Side-chain recognition between a minibinder and an HPt domain

Target, an HPt domain-containing protein from an unclassified Brevundimonas: MTDPLEALRARFIERCRTDLAVLKAAPDEAELALTIHRLAGSAGSFGFPTISAIAADIDMSLRSGDARSREQLDNLIRVLEDAFTG

Starting minibinder: SIELWRELAEGVREALEAPEEEREAAFYTAVERFHRKAKGSVSEEPRERLRQRVKKARDIEYFMELLLEVLDEWLAAQ

Folding the sequences together gives this model.
Amino acid sequence: MTDPLEALRARFIERCRTDLAVLKAAPDEAELALTIHRLAGSAGSFGFPTISAIAADIDMSLRSGDARSREQLDNLIRVLEDAFTG
Amino acid sequence: SIELWRELAEGVREALEAPEEEREAAFYTAVERFHRKAKGSVSEEPRERLRQRVKKARDIEYFMELLLEVLDEWLAAQ
Repeated sequence: MTDPLEALRARFIERCRTDLAVLKAAPDEAELALTIHRLAGSAGSFGFPTISAIAADIDMSLRSGDARSREQLDNLIRVLEDAFTG
Repeated sequence: SIELWRELAEGVREALEAPEEEREAAFYTAVERFHRKAKGSVSEEPRERLRQRVKKARDIEYFMELLLEVLDEWLAAQ
């Protein structure tokens, strides 16, 4: 019998797969910013510090108005694919 | 111990319904109450896992939403 907290990590992973699909579909600026911010703020809690760190760098760039880095976003997509698609 | 998880779910739900500036504090209160009451009746590992995830969460409202969804689903299956 699974305690409810065991399912919490699986739920987060499920949401990450949805986030990955969003990121790959060329989201508008608002959807991109929300998705990135959410990943930056939550991934570390579930044992994905690399995802959290990459997302946090992109989040910071988006919030300060810096030109977004396509390379950084491509890197995040690759890491998400490696971690959550199988 | 099902009742303790139900109390946690109710506390998280109440916190999400609280005024925006009170939500984080209400959530921490519900979590601390759970830890206090669950000592000795819910095993240490899931309690410590919850504590660490709460401590590391930077988007508390998103964490609360995920937690509540999982608790509600689990409780309904019991």

The site ran from the target's N-terminal residues along a helix bearing P4, L5, L8, R11, F12 and R15, and across to a helical stretch bearing R38, G41, S42, S45 and F46. The binder met it mainly with helix 3, helix 4 and the loop between them. All structures and effects described here came from a structure prediction model and may not reflect real binding.

Each round was compared with the reference, the best design up to that point. Residues belong to the binder unless identified as the target's.

In round 1, the L71Q variant was predicted to perform far worse against the target than the reference. L71, in helix 4, had rested on target P4, and with glutamine the model could not place the binder confidently. A polar amide was probably a poor partner for the nonpolar proline ring.

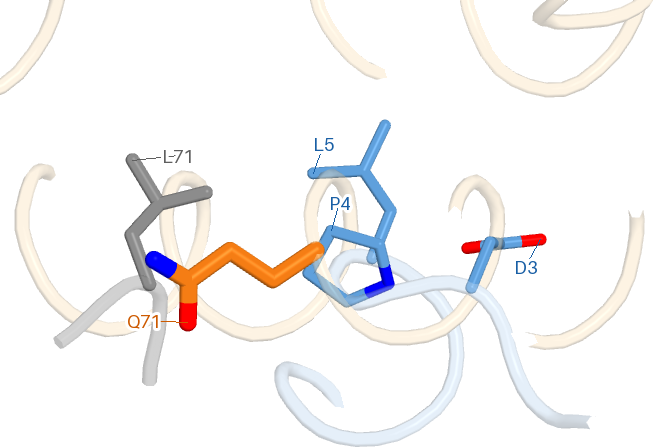
L71Q laid onto the earlier pose near target D3, P4 and L5, with the old side chain gray, the new one orange and target residues blue. The close-ups each come from a single predicted structure, whose polar contacts are dashed; the description keeps to bonds found in a majority of the models.

In round 2, D59E+V70Y was predicted to reduce affinity sharply, and gave no reliable pose. Loop residue D59 had shared a backbone hydrogen bond with target G41, while V70 in helix 4 had sat among target P4, A7, L8 and R11. Tyrosine may have been too large for that space, although the loop substitution could also have contributed.

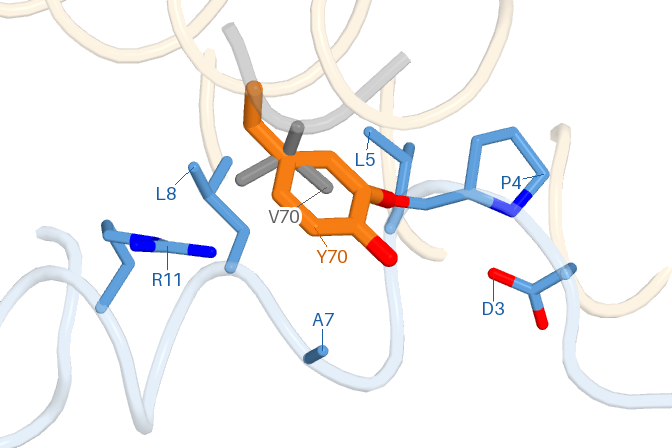
V70Y beside target P4, A7, L8 and R11.

Round 3 set L66V+E69Y against the reference, and the computed result was far worse. In helix 4, L66 had touched target F12, R15 and F46, and E69 had formed salt bridges with target R11 and R15. Shortening the leucine and removing the charge could each have cost the binder its well-defined placement.

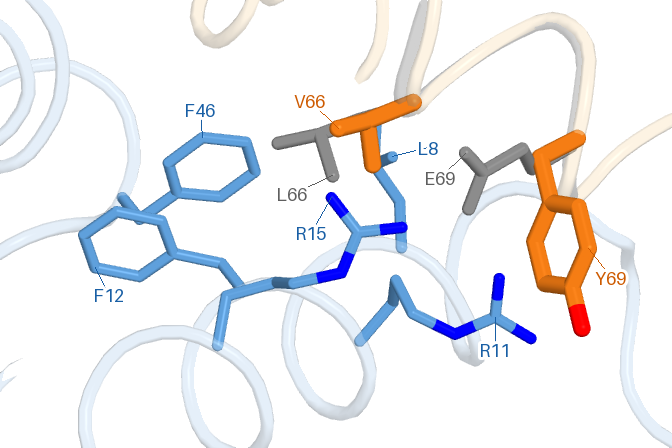
L66V+E69Y laid onto the earlier pose near target R11, F12, R15 and F46.

In round 4, the predicted effect of R53L on binding was neutral. At this helix 3 position, leucine gave up hydrogen bonds to target L5 and S45 but stayed against target F46, while R49 gained contact with target L5. Nonpolar packing apparently sufficed here, but without a gain the reference kept its arginine.

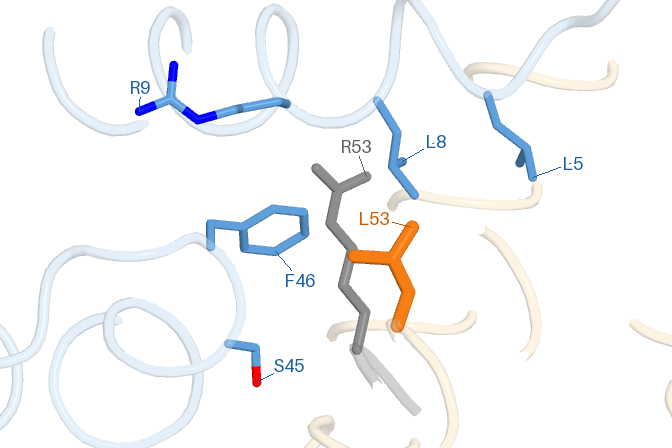
R53L beside target L5, S45 and F46.

What A57V did in round 5 was to leave predicted affinity about the same. The backbone of loop residue A57 had hydrogen-bonded to target S45, whereas valine only grazed target G41 and S45. Extra nonpolar bulk seemed to find little use there, and alanine was retained.

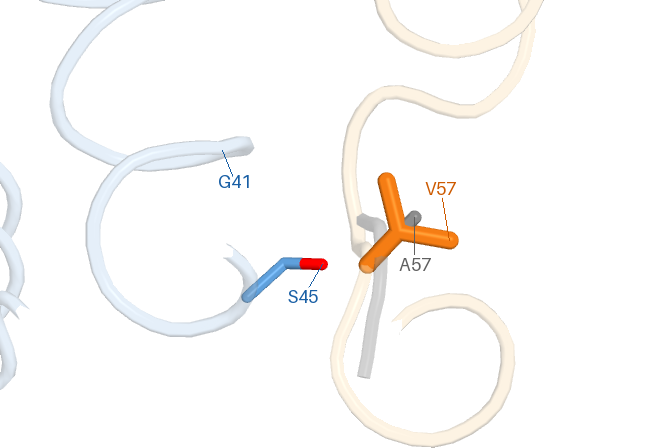
A57V beside target G41 and S45.

The R49Y+F63G variant of round 6 was expected to perform worse than the reference, and its pose was uncertain. It removed both the salt bridge from R49 in helix 3 to target D3 and the helix 4 ring that lay against target L8 and F46. Glycine also tends to destabilize helices, so several explanations were possible.

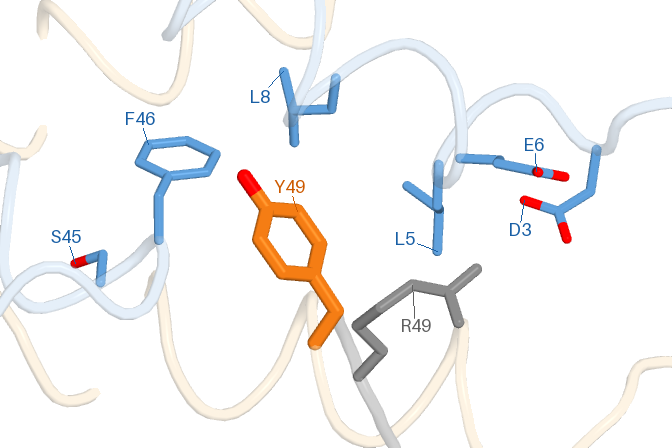
R49Y laid onto the earlier pose near target D3, L5 and E6.

In round 7, L50M+Y62H was predicted to weaken binding greatly. L50 in helix 3 had covered target L5, and Y62 in helix 4 had leaned on target R38 and S42. The more flexible methionine or the smaller histidine may have fitted less well, but no dependable complex emerged to show which.

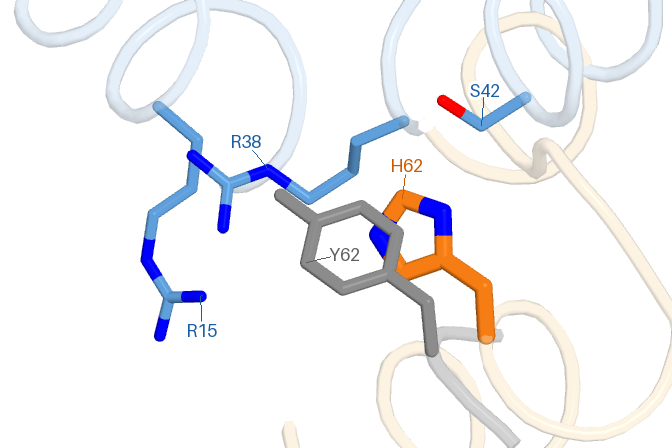
Y62H laid onto the earlier pose near target R15, R38 and S42.

For L66Y+Q78L in round 8, the computed comparison came out far worse, again without a trustworthy pose. Terminal Q78 had made no lasting contact with the target. Suspicion therefore fell on position 66, where tyrosine may have crowded target F12 and F46.

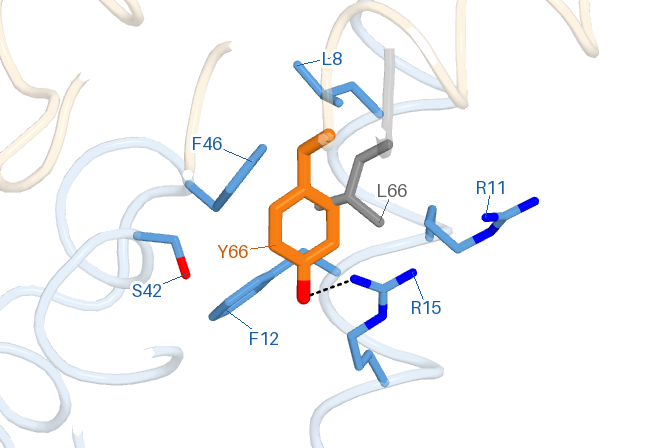
L66Y beside target F12, R15 and F46.

In round 9, the modelled effect of R49N+Y62K was a reduction in binding. Neither new side chain held a contact, so the salt bridge to target D3 and the packing on target R38 and S42 disappeared, although L66 reached target L8. Lysine also brought positive charge near the target's arginines, a plausible further cost.

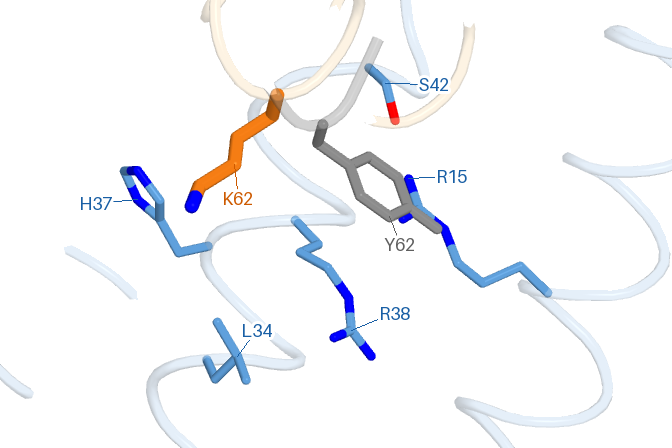
Y62K beside target R15, R38 and S42.

In round 10, A57N+V70A raised predicted affinity greatly and became the reference. N57 hydrogen-bonded to target S42 and S45, and the smaller A70 kept contact with target A7 and L8. Nearby, R58 gained hydrogen bonds to target S52 and the backbone of target A40, while D59 lost its bond to target G41. An amide suited to serine hydroxyls and less bulk on helix 4 may both have helped, but their shares could not be separated.

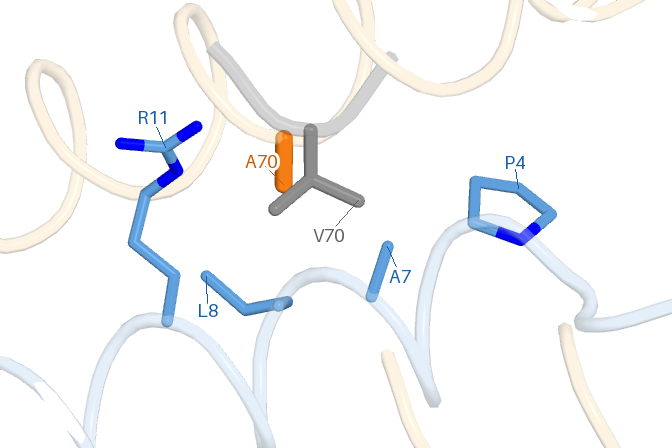
V70A beside target P4, A7, L8 and R11.

The L71F variant of round 11 was predicted to outperform this reference and replaced it. Phenylalanine kept the contact with target P4 and extended to target L5, which R53 now also touched, though L66 and L67 lost some packing. Together with the glutamine result, this suggested that position 71 favored a broad nonpolar surface.

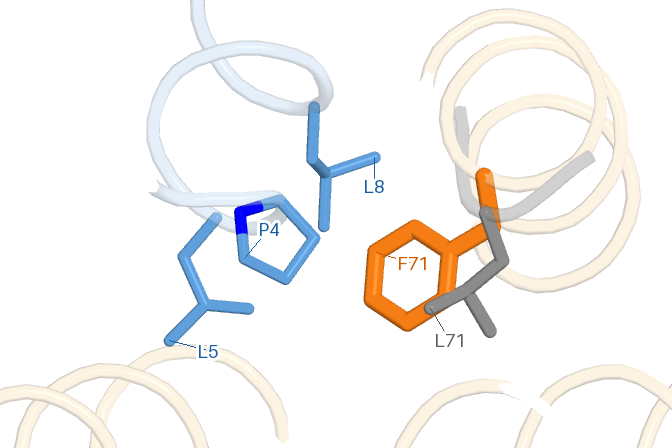
L71F beside target P4, L5 and L8.

In round 12, R49E+A70E was predicted to lower affinity markedly. E70 gained a salt bridge to target R11, but E49 lost the one to target D3, and R53 let go of target L5. Reversing the charge near an aspartate, or enlarging the residue facing target A7 and L8, probably outweighed the new ion pair.

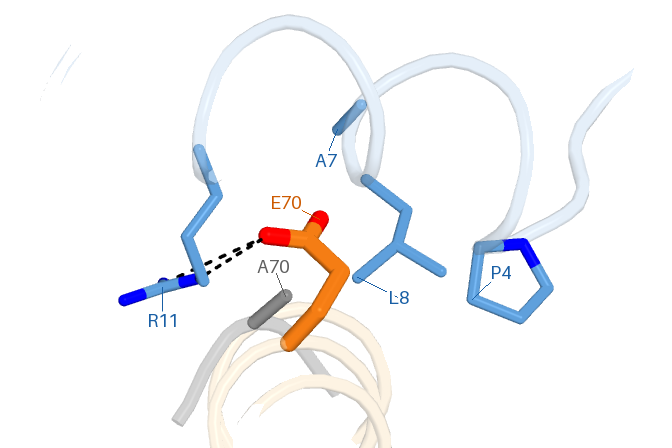
A70E beside target A7, L8 and R11.

Round 13 compared L66T with the reference, and the prediction was far worse. Threonine touched target L8, R11, F12 and R15 and hydrogen-bonded to that last arginine, but no longer reached target F46. The added contacts did not explain the decline. Leucine's shape may have mattered, or its helix propensity, which exceeds that of threonine, valine and tyrosine.

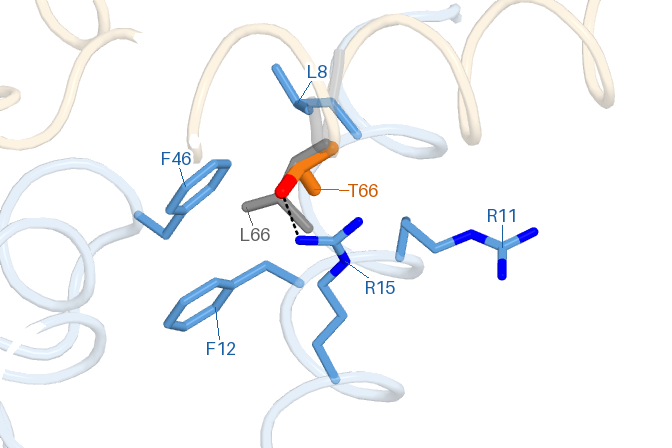
L66T beside target L8, R11, F12, R15 and F46.

In round 14, the computed effect of E69F+Q78F was weaker binding. F69 still lay against target R11 but could not form salt bridges with target R11 and R15, and E73 also lost its pairing with target R11. Since Q78 had merely brushed target M1, the lost charge complementarity was the likelier cause.

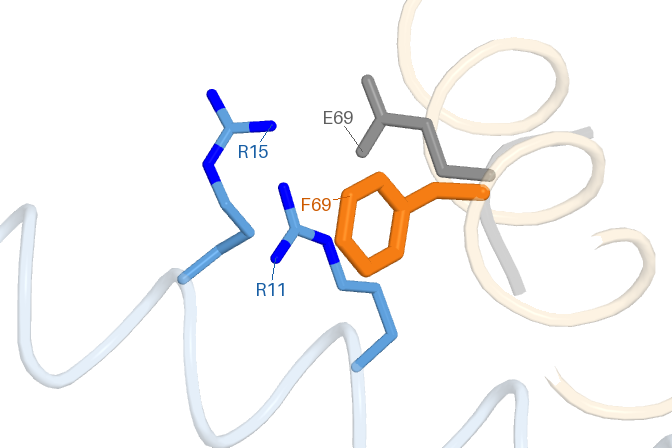
E69F beside target R11 and R15.

In round 15, Y62D lowered the expected affinity. Aspartate still touched target R38, hydrogen-bonded to target S42 and formed a salt bridge with target R15, but E69 lost its own bridge to that arginine. Trading one ionic partner for another apparently did not repay the loss of tyrosine's broad ring.

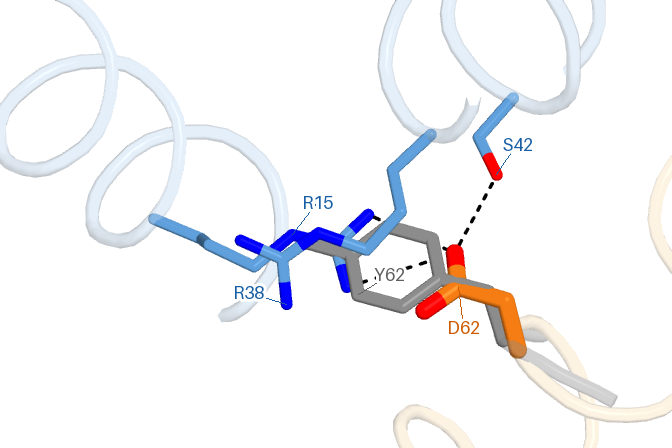
Y62D beside target R15, R38 and S42.

The K56F+Q78G variant of round 16 was predicted to perform worse than the reference. In helix 3, F56 rested on target S45 just as lysine had, and G78 lost only a glancing touch on target M1. Such small contact changes left the result unexplained, though a hydrophobic ring had little to offer a serine hydroxyl.

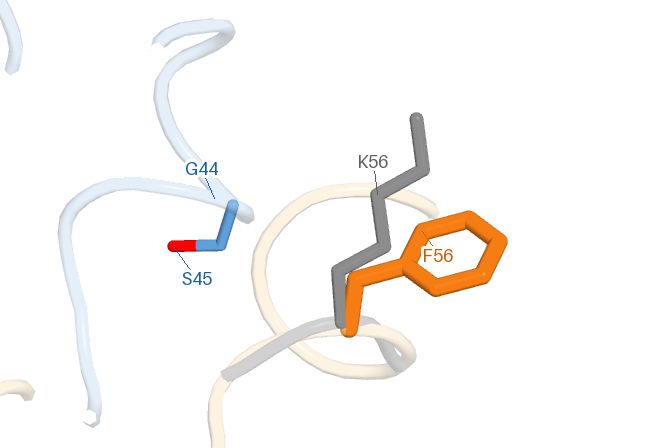
K56F beside target G44 and S45.

In round 17, P46Q+K56S was predicted to enhance affinity, and both substitutions entered the reference. In helix 3, where proline had only skimmed target L5, Q46 hydrogen-bonded to target D3. S56 hydrogen-bonded to target S45, as did the backbones of R53 and N57. An unfavorable approach of E45 to target D3 disappeared, as did the contact of F71 with target L5. Better polar pairing at either position could have accounted for the gain.

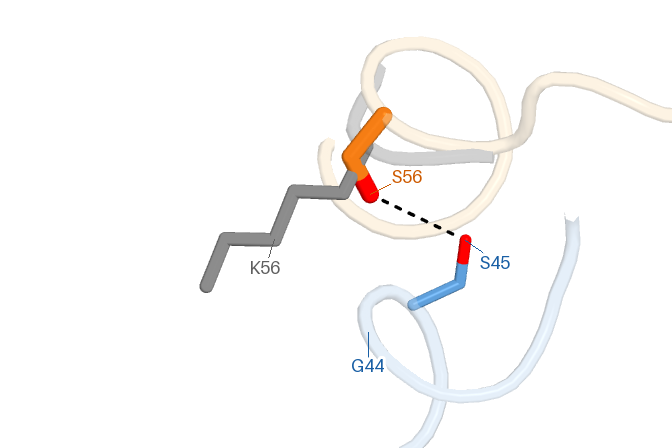
K56S beside target G44 and S45.

With L50D+R58D in round 18, the computed outcome was far worse, and no convincing pose remained. One aspartate replaced the leucine covering target L5, and the other replaced the loop arginine that had bonded to the backbone of target A40 and G41. Charge against a hydrophobic patch and a disturbed loop were both plausible causes.

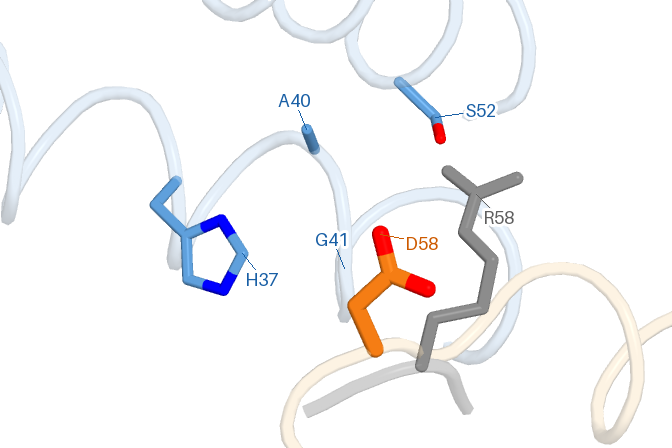
R58D beside target H37, A40, G41 and S52.

The best design was that of round 17, carrying P46Q+K56S+A57N+V70A+L71F. It had a confidently modelled interface and was predicted to bind far better than the starting design.

Final minibinder: SIELWRELAEGVREALEAPEEEREAAFYTAVERFHRKAKGSVSEEQRERLRQRVKSNRDIEYFMELLLEAFDEWLAAQ

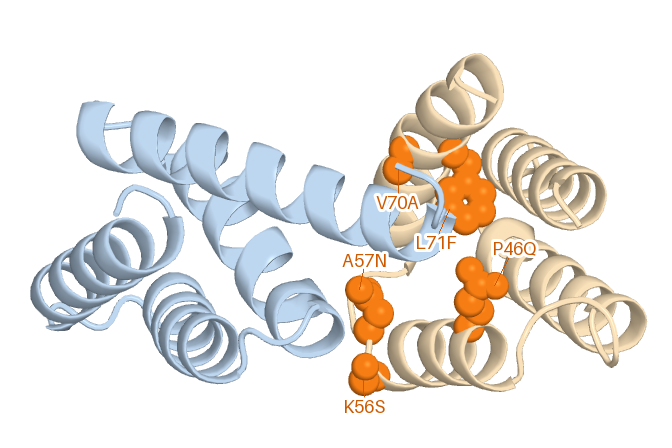
The final complex, with the target pale blue, the binder pale orange and side chains that differ from the start as orange spheres.

For this target, the predictions favored a closely fitted nonpolar center: L50 on target L5, F63 on target L8 and F46, L66 on target F12, a small A70 against target L8, and F71 on target P4. Y62 supplied a ring beside target R38 and S42, while position 53 accepted arginine or leucine.

Around that center they favored complementary polar groups: Q46 and R49 at target D3, S56 and N57 at the target's serines, R58 along the backbone of target A40 and G41, and E69 at target R11. They disfavored short polar or charged replacements in the center, bulk at 70, and loss of the charges at 49 and 69. Evidence from single substitutions was strongest at 62, 66 and 71, and the other preferences rested largely on paired changes. A new salt bridge or hydrogen bond did not by itself improve predicted binding when it displaced a well-fitted side chain.